A nanobody against the tRNA adenosine deaminase-associated protein of Actinomycetes

The target is a tRNA adenosine deaminase-associated protein from Actinomycetes, possibly one domain of it. The complexes described here were modelled and the binding outcomes computed from those models; nothing was measured at the bench.

Target: MSDEDSLDFAIVVYREDDIWEAETLPVALTSDLDGLIHALRQQPSMNGTIGLVAVGDEFFVALRVFGERVEVFLSDIAASWDFPLAQQALEYLDVPVPDEDELDAILQDEETALPAGDLSIFADLGLDEMELGILSGDIDLLPEDVLSSIAARLGFSEPFERAIDSVFG

The binder is a nanobody, numbered sequentially along the chain rather than by an antibody scheme.

Starting nanobody: QVQLVESGGGLVQAGGSLRLSCGASGTTISRNVMGWYRQASGKQRELVASIRPSGRIKYADSVKGRFTISRDNAKNTVYLQMNSLKPEDTAVYYCKASRLRNGRYDTYWGQGTQVTVSS

Here is the predicted structure of the unmutated complex.
Amino acid sequence: MSDEDSLDFAIVVYREDDIWEAETLPVALTSDLDGLIHALRQQPSMNGTIGLVAVGDEFFVALRVFGERVEVFLSDIAASWDFPLAQQALEYLDVPVPDEDELDAILQDEETALPAGDLSIFADLGLDEMELGILSGDIDLLPEDVLSSIAARLGFSEPFERAIDSVFG
Amino acid sequence: QVQLVESGGGLVQAGGSLRLSCGASGTTISRNVMGWYRQASGKQRELVASIRPSGRIKYADSVKGRFTISRDNAKNTVYLQMNSLKPEDTAVYYCKASRLRNGRYDTYWGQGTQVTVSS
Repeated sequence: MSDEDSLDFAIVVYREDDIWEAETLPVALTSDLDGLIHALRQQPSMNGTIGLVAVGDEFFVALRVFGERVEVFLSDIAASWDFPLAQQALEYLDVPVPDEDELDAILQDEETALPAGDLSIFADLGLDEMELGILSGDIDLLPEDVLSSIAARLGFSEPFERAIDSVFG
Repeated sequence: QVQLVESGGGLVQAGGSLRLSCGASGTTISRNVMGWYRQASGKQRELVASIRPSGRIKYADSVKGRFTISRDNAKNTVYLQMNSLKPEDTAVYYCKASRLRNGRYDTYWGQGTQVTVSS
């Protein structure tokens, strides 16, 4: 990993024969929500196909796809003005993008992660809305750290970490 | 480690022009909100111009039409072209970088460069 910047990555997670599998997706999809959804649909999973996307140190997006049904979680709405994936996530969720005065207030010393979407996206898999809220709201964690914690809680740390290792070498 | 180094300040006659540069290392300017601020003696530091990762630009009302912020991502450098300078533009000019980091903004400042506009 570079000393200067974290890398962007997208990982699809699915269950095959009661075994969790995880694979990297093309990095171009870290700015393309529709492309992510399409890619997740190519790996059907009985409990829904999971997408975990880190955009550097800035934010993360979690996805869950059950055929036509798609659930989206955005870790921080502050990213929506500058990052296409975050903007697309808010548009999908029909949540207003913050105006410039609201974003300027976020640049003050009072920093707060403001997520959007369904905090219970993984509740049936054992990560309830309170736990996801605590993880996504912990400003001392980087997006990769939060996604690794999600993977651990849901039981797919090993394939997830292998996929991440292949991104970073 | 993030470093911002301003250059291009100096003494100039009213009506003249200067171009400030802010060279960045340890961070990528295209992922930061990059801004120019100024502080005149005895006054609070104020925003002059900013450019966001998206490319969206904002100017203080007092400099609109006279100043232009731009960036060269390949050189990791932000510029402030200052035209039609007035004595009230006299100040120390600072480069600021702000990067979103999972719910907060990490902020860095340069050491500043003096601009003096003589009447």

The site poses a mixed chemical problem. Target acids D5, D8, D57, E58, D76, D82 and E111 give it a strongly negative character, yet between them lie greasy or aromatic side chains: A78, A79, W81, L107, L141 and L142. A binder must answer the charge without wasting the greasy surface. The starting nanobody met the acids with arginines from all three loops: R31 in CDR1, R52 in CDR2 and R99 in CDR3. L100 and Y105, both in CDR3, covered alanines and a leucine. The starting nanobody was the first incumbent, and each design below was built on the incumbent of its moment.

1. The first design changed three CDR3 residues: R99→L, R101→H and Y105→L. In the incumbent, R99 formed salt bridges with target D5 and E58, R101 lay against target L142, and Y105 covered target L107. The design was predicted to bind far worse, so the incumbent stayed. The model gave no trustworthy placement for the new side chains. A likely contributor is R99→L, which removed a positive charge facing two acids, though the three changes cannot be separated.

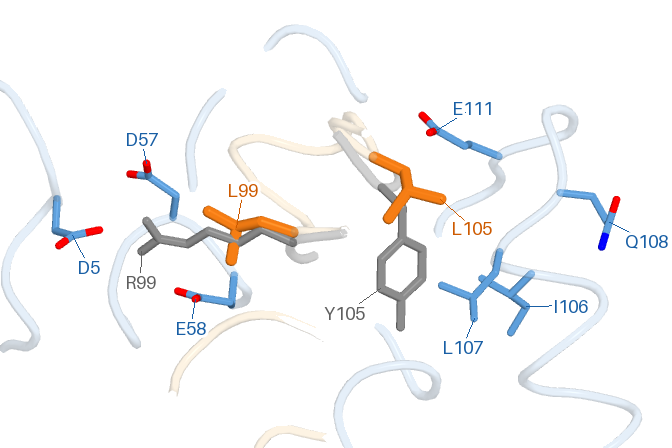
Close-up of Y105→L and R99→L laid onto the earlier design's pose, with the old side chains gray, the new ones orange and target residues, including D5, E58 and L107, blue. The close-ups each come from a single predicted structure, whose polar contacts are dashed; the discussion ignores those that don't recur across predictions.

2. The next design combined R56→Y in CDR2 with N102→R and Y105→R in CDR3. R56 lay against target W81. N102 paired backbone to backbone with target D57 and E58, and its side chain hydrogen-bonded to the backbone of target L141. Y105 again sat on L107. This design came out behind in the prediction, by a plain margin, and was not carried forward. None of the replaced residues had a dependable position in the model. One plausible cost is the charge that Y105→R set against a leucine.

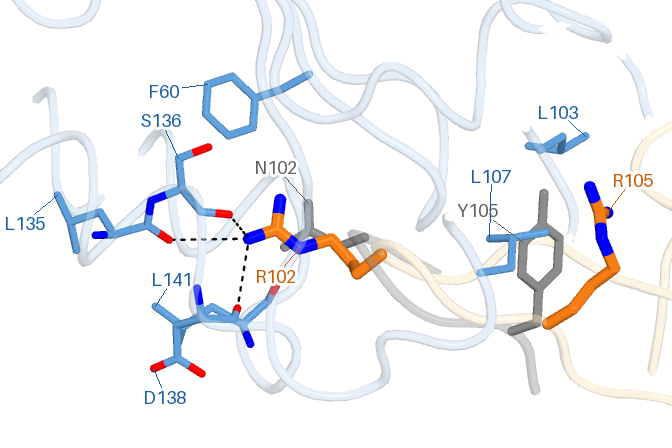
Close-up of N102→R and Y105→R, with target residues including L107, S136 and L141.

3. Here N32→Y in CDR1 was joined by S54→G in CDR2 and N102→R in CDR3. N32 had no lasting partner on the target. S54 touched target D82 and hydrogen-bonded to it through both backbone and side chain, while N102 held the contacts with D57, E58 and L141 already described. The design ranked far lower, and the incumbent was kept. The new contacts could not be read with confidence, and the old ones do not explain the size of the drop: an added arginine might even have been expected to suit the acids near position 102.

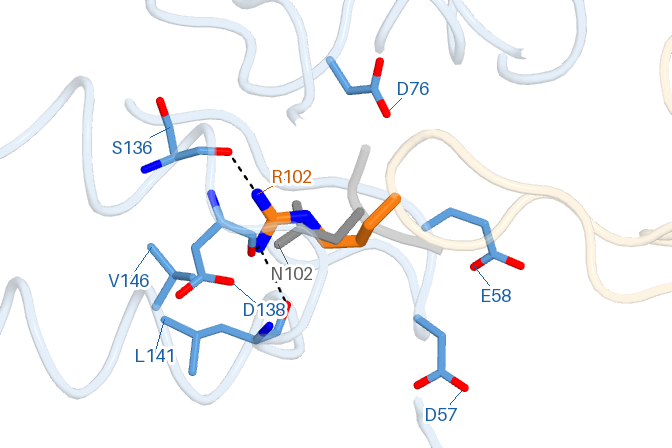
Close-up of N102→R, with target residues including D57, E58, S136 and L141.

4. One change was made in each loop: R31→K in CDR1, S54→R in CDR2 and L100→T in CDR3. R31 made salt bridges with target D8 and E58, S54 engaged D82, and L100 rested against target E58, A78 and A79. Two of the changes kept or added positive charge, while the third traded a greasy side chain for a smaller, more polar one. The prediction put this design far behind, and the incumbent stood. No reliable contacts emerged for the new residues. The loss of greasy surface over the alanines may have mattered, but the changes came together.

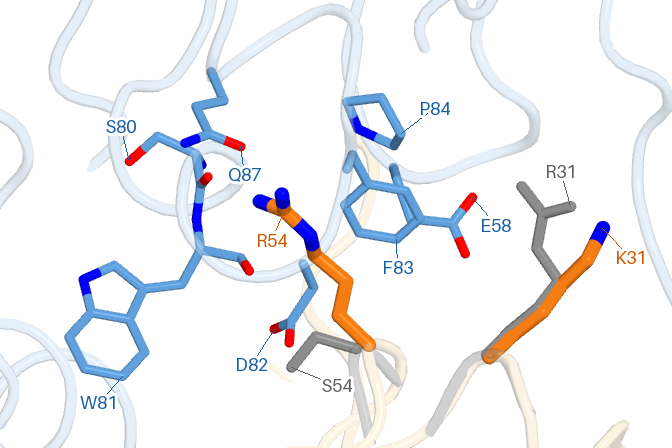
Close-up of S54→R and R31→K laid onto the earlier design's pose, with target residues including E58, W81 and D82.

5. Three neighbours in CDR3 changed at once: L100→G, R101→M and N102→G. Between them the old residues covered E58, A78 and A79 (L100), touched L142 (R101), and bonded with D57, E58 and L141 (N102). The result was a much poorer predicted binder, and it was dropped. The model could not settle the altered stretch. Glycine at 100 has no side chain to cover the alanines, which probably hurt, and two added glycines may also have loosened the loop.

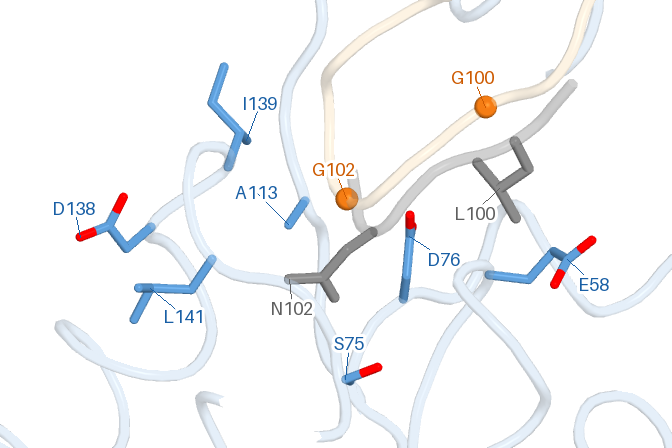
Close-up of N102→G and L100→G laid onto the earlier design's pose, with target residues including E58, D76 and L141.

6. This design paired P53→N in CDR2 with R104→Y and Y105→W in CDR3. P53 lay against target D82, R104 against target E111 and Y105 against L107. Tyrosine and tryptophan are both aromatic, so the change at 105 was conservative in kind, though it enlarged the side chain. Even so, the design ranked far below the incumbent, which remained in place. No firm contacts were predicted for the replacements, and the earlier contacts do not show which change was responsible.

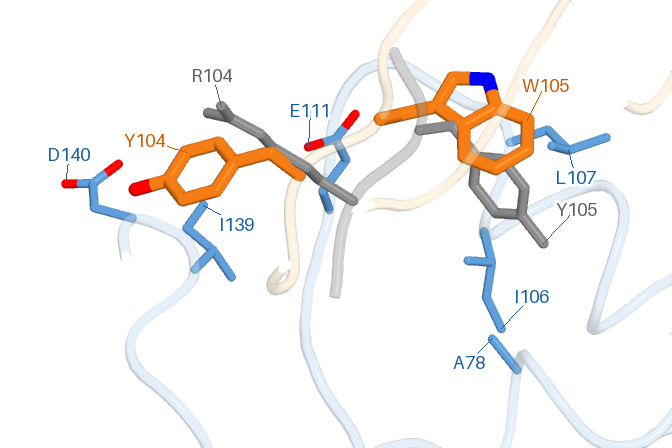
Close-up of Y105→W and R104→Y laid onto the earlier design's pose, with target residues including L107, E111 and I139.

7. Three consecutive CDR3 residues were altered: N102→D, G103→D and R104→K. N102 bonded with D57, E58 and L141. G103 used its backbone to hydrogen-bond to target D76 and to pair with the backbone of target T112. R104 lay against E111. Binding was predicted to be far worse, and the incumbent was retained. The new residues were not placed with confidence. The simplest inference is electrostatic: two new acids entered a neighbourhood already crowded with target acids.

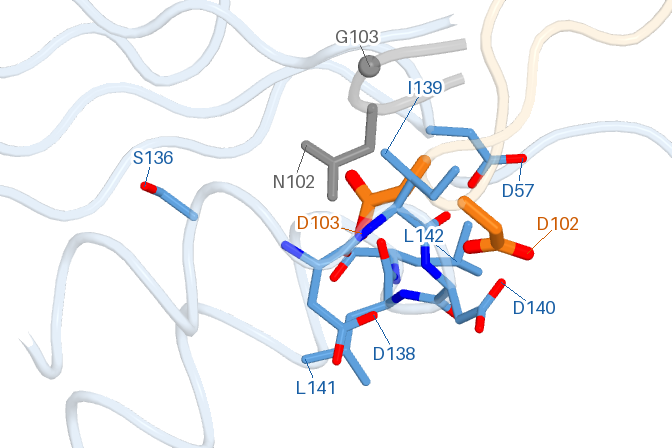
Close-up of N102→D and G103→D laid onto the earlier design's pose, with target residues including D57, S136, D138 and L141.

8. G26→P in CDR1 was combined with R99→Y and Y105→N in CDR3. G26 only grazed target E4, while R99 held its salt bridges to D5 and E58 and Y105 its contact with L107. The design ranked lower, a plain loss rather than a large one, and the incumbent kept its place. Where the new side chains would sit remained uncertain. As with the leucine tried earlier at 99, tyrosine gave up the positive charge facing D5 and E58, a likely part of the cost.

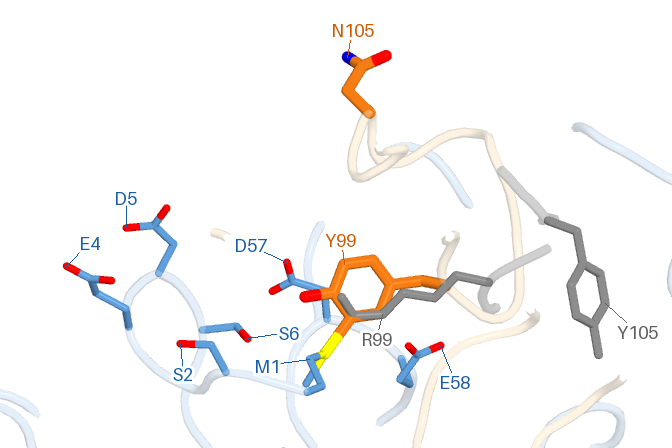
Close-up of R99→Y and Y105→N, with target residues including E4, D5, S6 and E58.

9. This design carried G26→Y in CDR1 and S98→G and R104→F in CDR3. G26 had its slight contact with E4, S98 had no consistent partner, and R104 lay against E111. It fell far behind in the prediction and was set aside. The model offered no dependable view of the new contacts. R104→F replaced a positive charge beside an acid with a neutral ring, which may have contributed, but the other two changes cannot be ruled out.

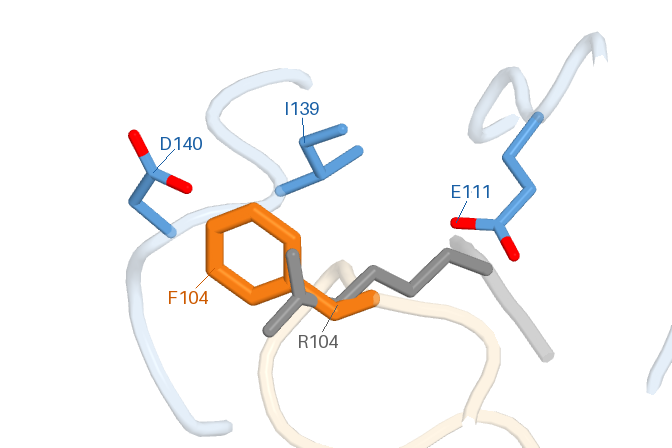
Close-up of R104→F laid onto the earlier design's pose, with target residues E111, I139 and D140.

10. Two CDR2 changes, P53→I and S54→L, were joined by N102→H in CDR3. P53 touched D82, S54 both touched and hydrogen-bonded to D82, and N102 bonded with D57, E58 and L141. This design was predicted to bind better and became the incumbent. I53 now reached target F83 as well as D82. L54 kept its contact with D82 but lost the hydrogen bonds. H102 kept the backbone pairing with D57 and E58, and its side chain bonded to the backbones of S136 and L141 while also resting on S136. Contacts from R52 to D82 and from R104 to E111 weakened, though R52 kept its salt bridge. The added greasy and aromatic surface probably outweighed these losses, but no single change can claim the gain.

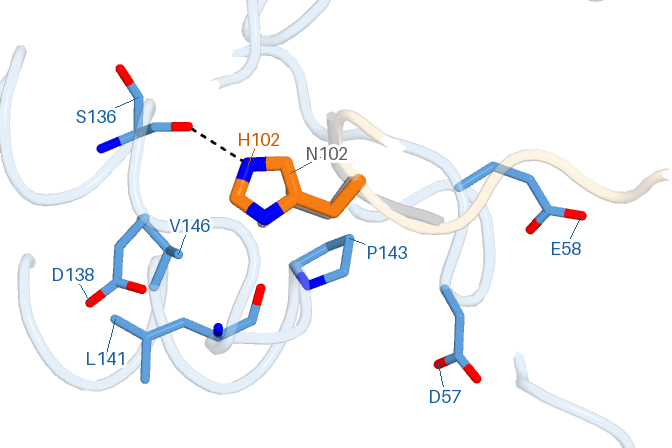
Close-up of N102→H, with target residues including D57, E58, S136 and L141.

11. On the new incumbent, G26→S in CDR1 was tried with L100→K and G103→N in CDR3. G26 still only grazed E4, L100 covered E58, A78 and A79, and the backbone of G103 hydrogen-bonded to D76. The design ranked far lower and was not kept. The altered residues had no convincing placement. Lysine could in principle answer E58, but it is a poor match for the alanines beside it, which may explain part of the loss.

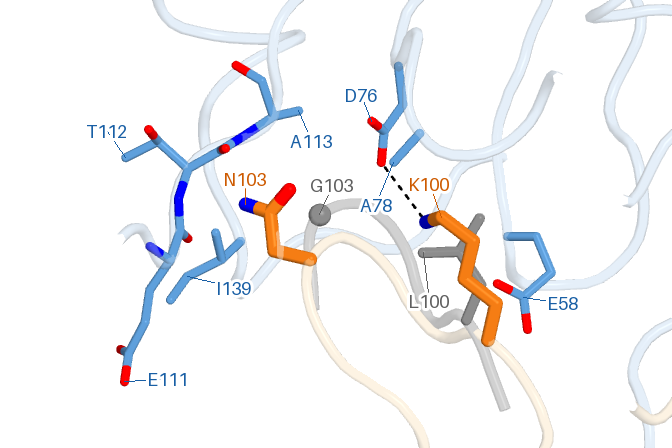
Close-up of L100→K and G103→N, with target residues including E58, D76, A78 and T112.

12. R31→L in CDR1 was combined with R101→Y and Y105→F in CDR3. R31 bridged D8 and E58, R101 by now made a salt bridge with D57, and Y105 lay on L107. The prediction was far worse, leaving the incumbent unchanged. The new contacts were too uncertain to interpret. Two positive charges facing target acids had gone, a reasonable explanation for much of the drop, while Y105→F removed only a hydroxyl.

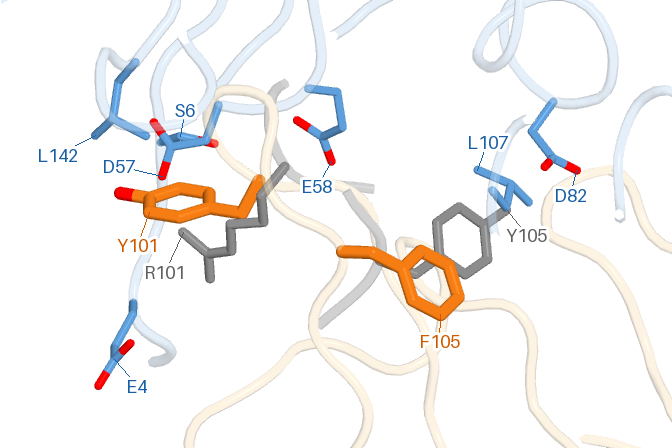
Close-up of Y105→F and R101→Y laid onto the earlier design's pose, with target residues including D57, E58, L107 and L142.

13. Here I53→V and R56→K in CDR2 accompanied L100→G in CDR3. I53 touched D82 and F83, R56 lay along W81, and L100 covered E58, A78 and A79. The first two changes were mild, one trimming a greasy side chain and the other preserving charge. The design nevertheless came out far behind, and the incumbent held. Its contacts could not be modelled reliably. The loss of the whole leucine side chain at 100 is the likeliest contributor, though not an isolated one.

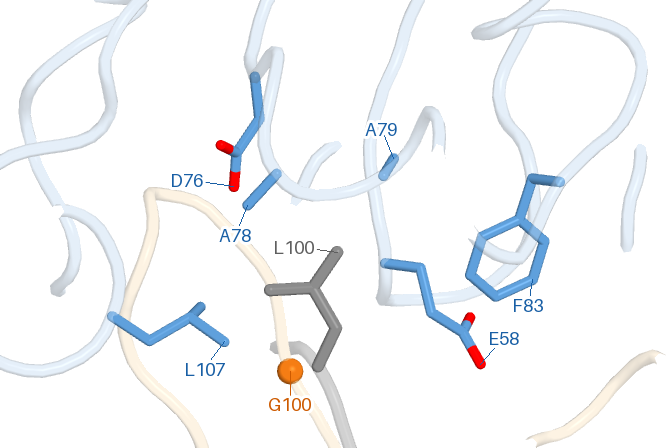
Close-up of L100→G laid onto the earlier design's pose, with target residues including E58, A78, A79 and F83.

14. All three changes fell in CDR1: G26→V, T27→I and V33→I. G26 grazed E4, T27 had no regular partner, and V33 had only a slight contact with D82. The design ranked higher, by a plain margin, and replaced the incumbent. I33 now lay against both D82 and L107. V26 made only a slight contact with target S2, and I27 still had no regular partner. Elsewhere, R52 regained its contact with D82, and the unchanged K58 moved its salt bridge from target E100 to D104 while still resting on E100. R31 lost its bridge to D8, and H102 its bond to the L141 backbone. The larger side chain at 33 plausibly helped by covering L107; what the changes at 26 and 27 added is unclear.

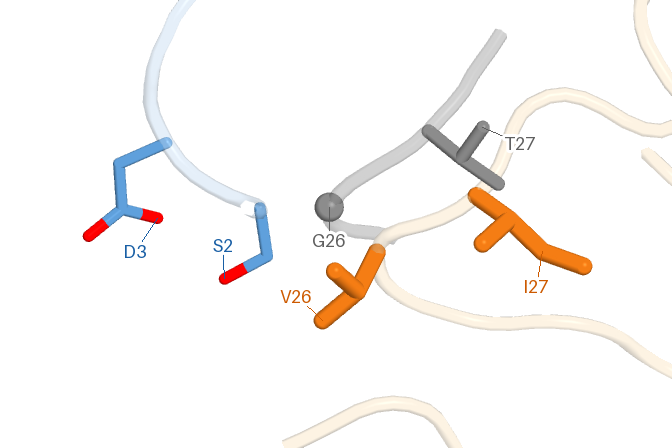
Close-up of G26→V and T27→I, with target residues S2 and D3.

15. This design combined V26→I in CDR1, R52→L in CDR2 and L100→F in CDR3. V26 grazed S2. R52 lay against W81 and D82 and made a salt bridge with D82. L100 touched E58, A78, A79 and T112. The predicted binding was far worse, and the incumbent stayed. No clear arrangement was found for the new side chains. R52→L gave up the positive charge that answered D82, a probable cost, although the bulkier ring at 100 may also have fitted poorly.

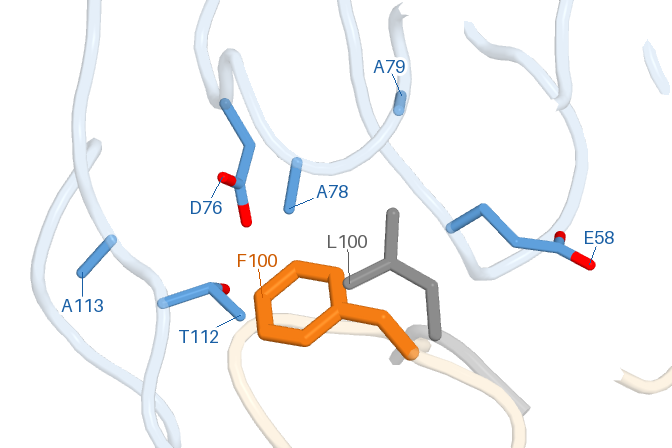
Close-up of L100→F laid onto the earlier design's pose, with target residues including E58, A78, A79 and T112.

16. L54→I and R56→S in CDR2 were joined by G103→F in CDR3. L54 lay against D82, R56 against W81, and G103 paired backbone to backbone with T112. The design fell far below the incumbent in the ranking and was rejected. The model gave no confident account of its new contacts. A large ring at 103, where there had been no side chain, may have disturbed the close backbone pairing, but the shortened residue at 56 could also have contributed.

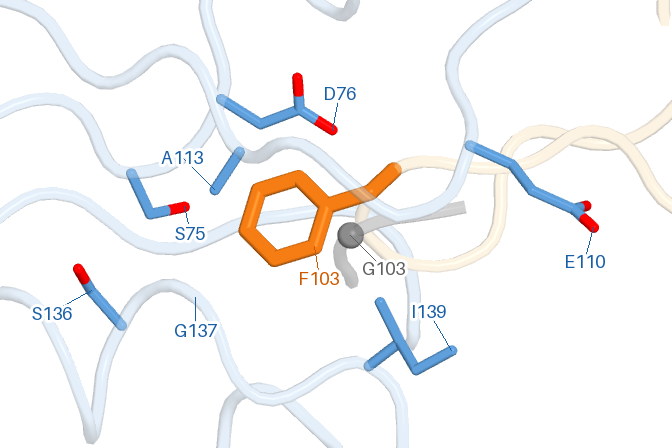
Close-up of G103→F, with target residues including D76, E110, A113 and S136.

The best design overall was therefore the one from the fourteenth paragraph, which carried G26→V, T27→I, V33→I, P53→I, S54→L and N102→H. It was predicted to bind far better than the starting nanobody, with moderate confidence in its modelled interface.

Final nanobody: QVQLVESGGGLVQAGGSLRLSCGASVITISRNIMGWYRQASGKQRELVASIRILGRIKYADSVKGRFTISRDNAKNTVYLQMNSLKPEDTAVYYCKASRLRHGRYDTYWGQGTQVTVSS

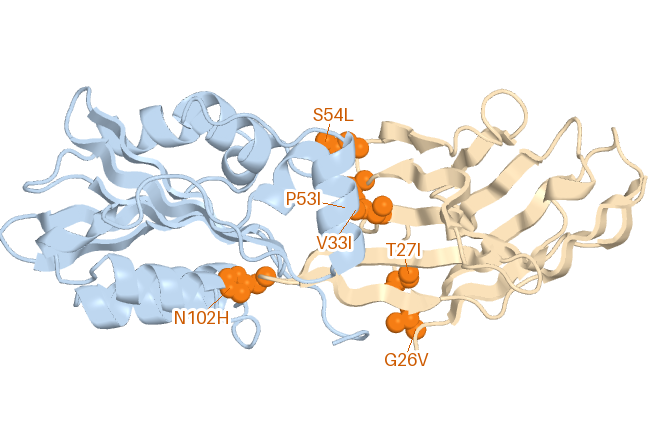
The whole final complex, with the target pale blue, the binder pale orange and the side chains that differ from the start shown as orange spheres.

What this target wants, as far as the predictions show, is positive charge at a few fixed points and well-fitted greasy surface between them. In the final model, binder R31 and R99 both bridge target E58, R52 bridges D82, and K58 bridges D104. The predictions favor keeping arginine at 31, 52 and 99: every design that replaced one ranked lower, even when lysine preserved the charge at 31. R56, lying on W81, also looks worth keeping.

Greasy side chains are favored at 33, 53 and 54, where they meet D82 and its neighbours F83 and L107. Leucine at 100 suits the surface around A78 and A79; smaller, polar, charged and larger aromatic replacements all appeared in losing designs. Tyrosine at 105 had a similar record, with even tryptophan and phenylalanine falling behind. At 102, histidine is the favored choice, resting among F60, S136, L141, P143 and V146 while its backbone pairs with D57 and E58. Glycine at 103 is best left alone, since its backbone pairs with T112 and every larger residue tried there accompanied a loss.

The predictions advise against adding acids near D57 and E58, removing the arginines that answer target acids, or trimming L100. Because changes were always made in threes, these are patterns rather than proofs, and the separate value of V26 and I27 remains open.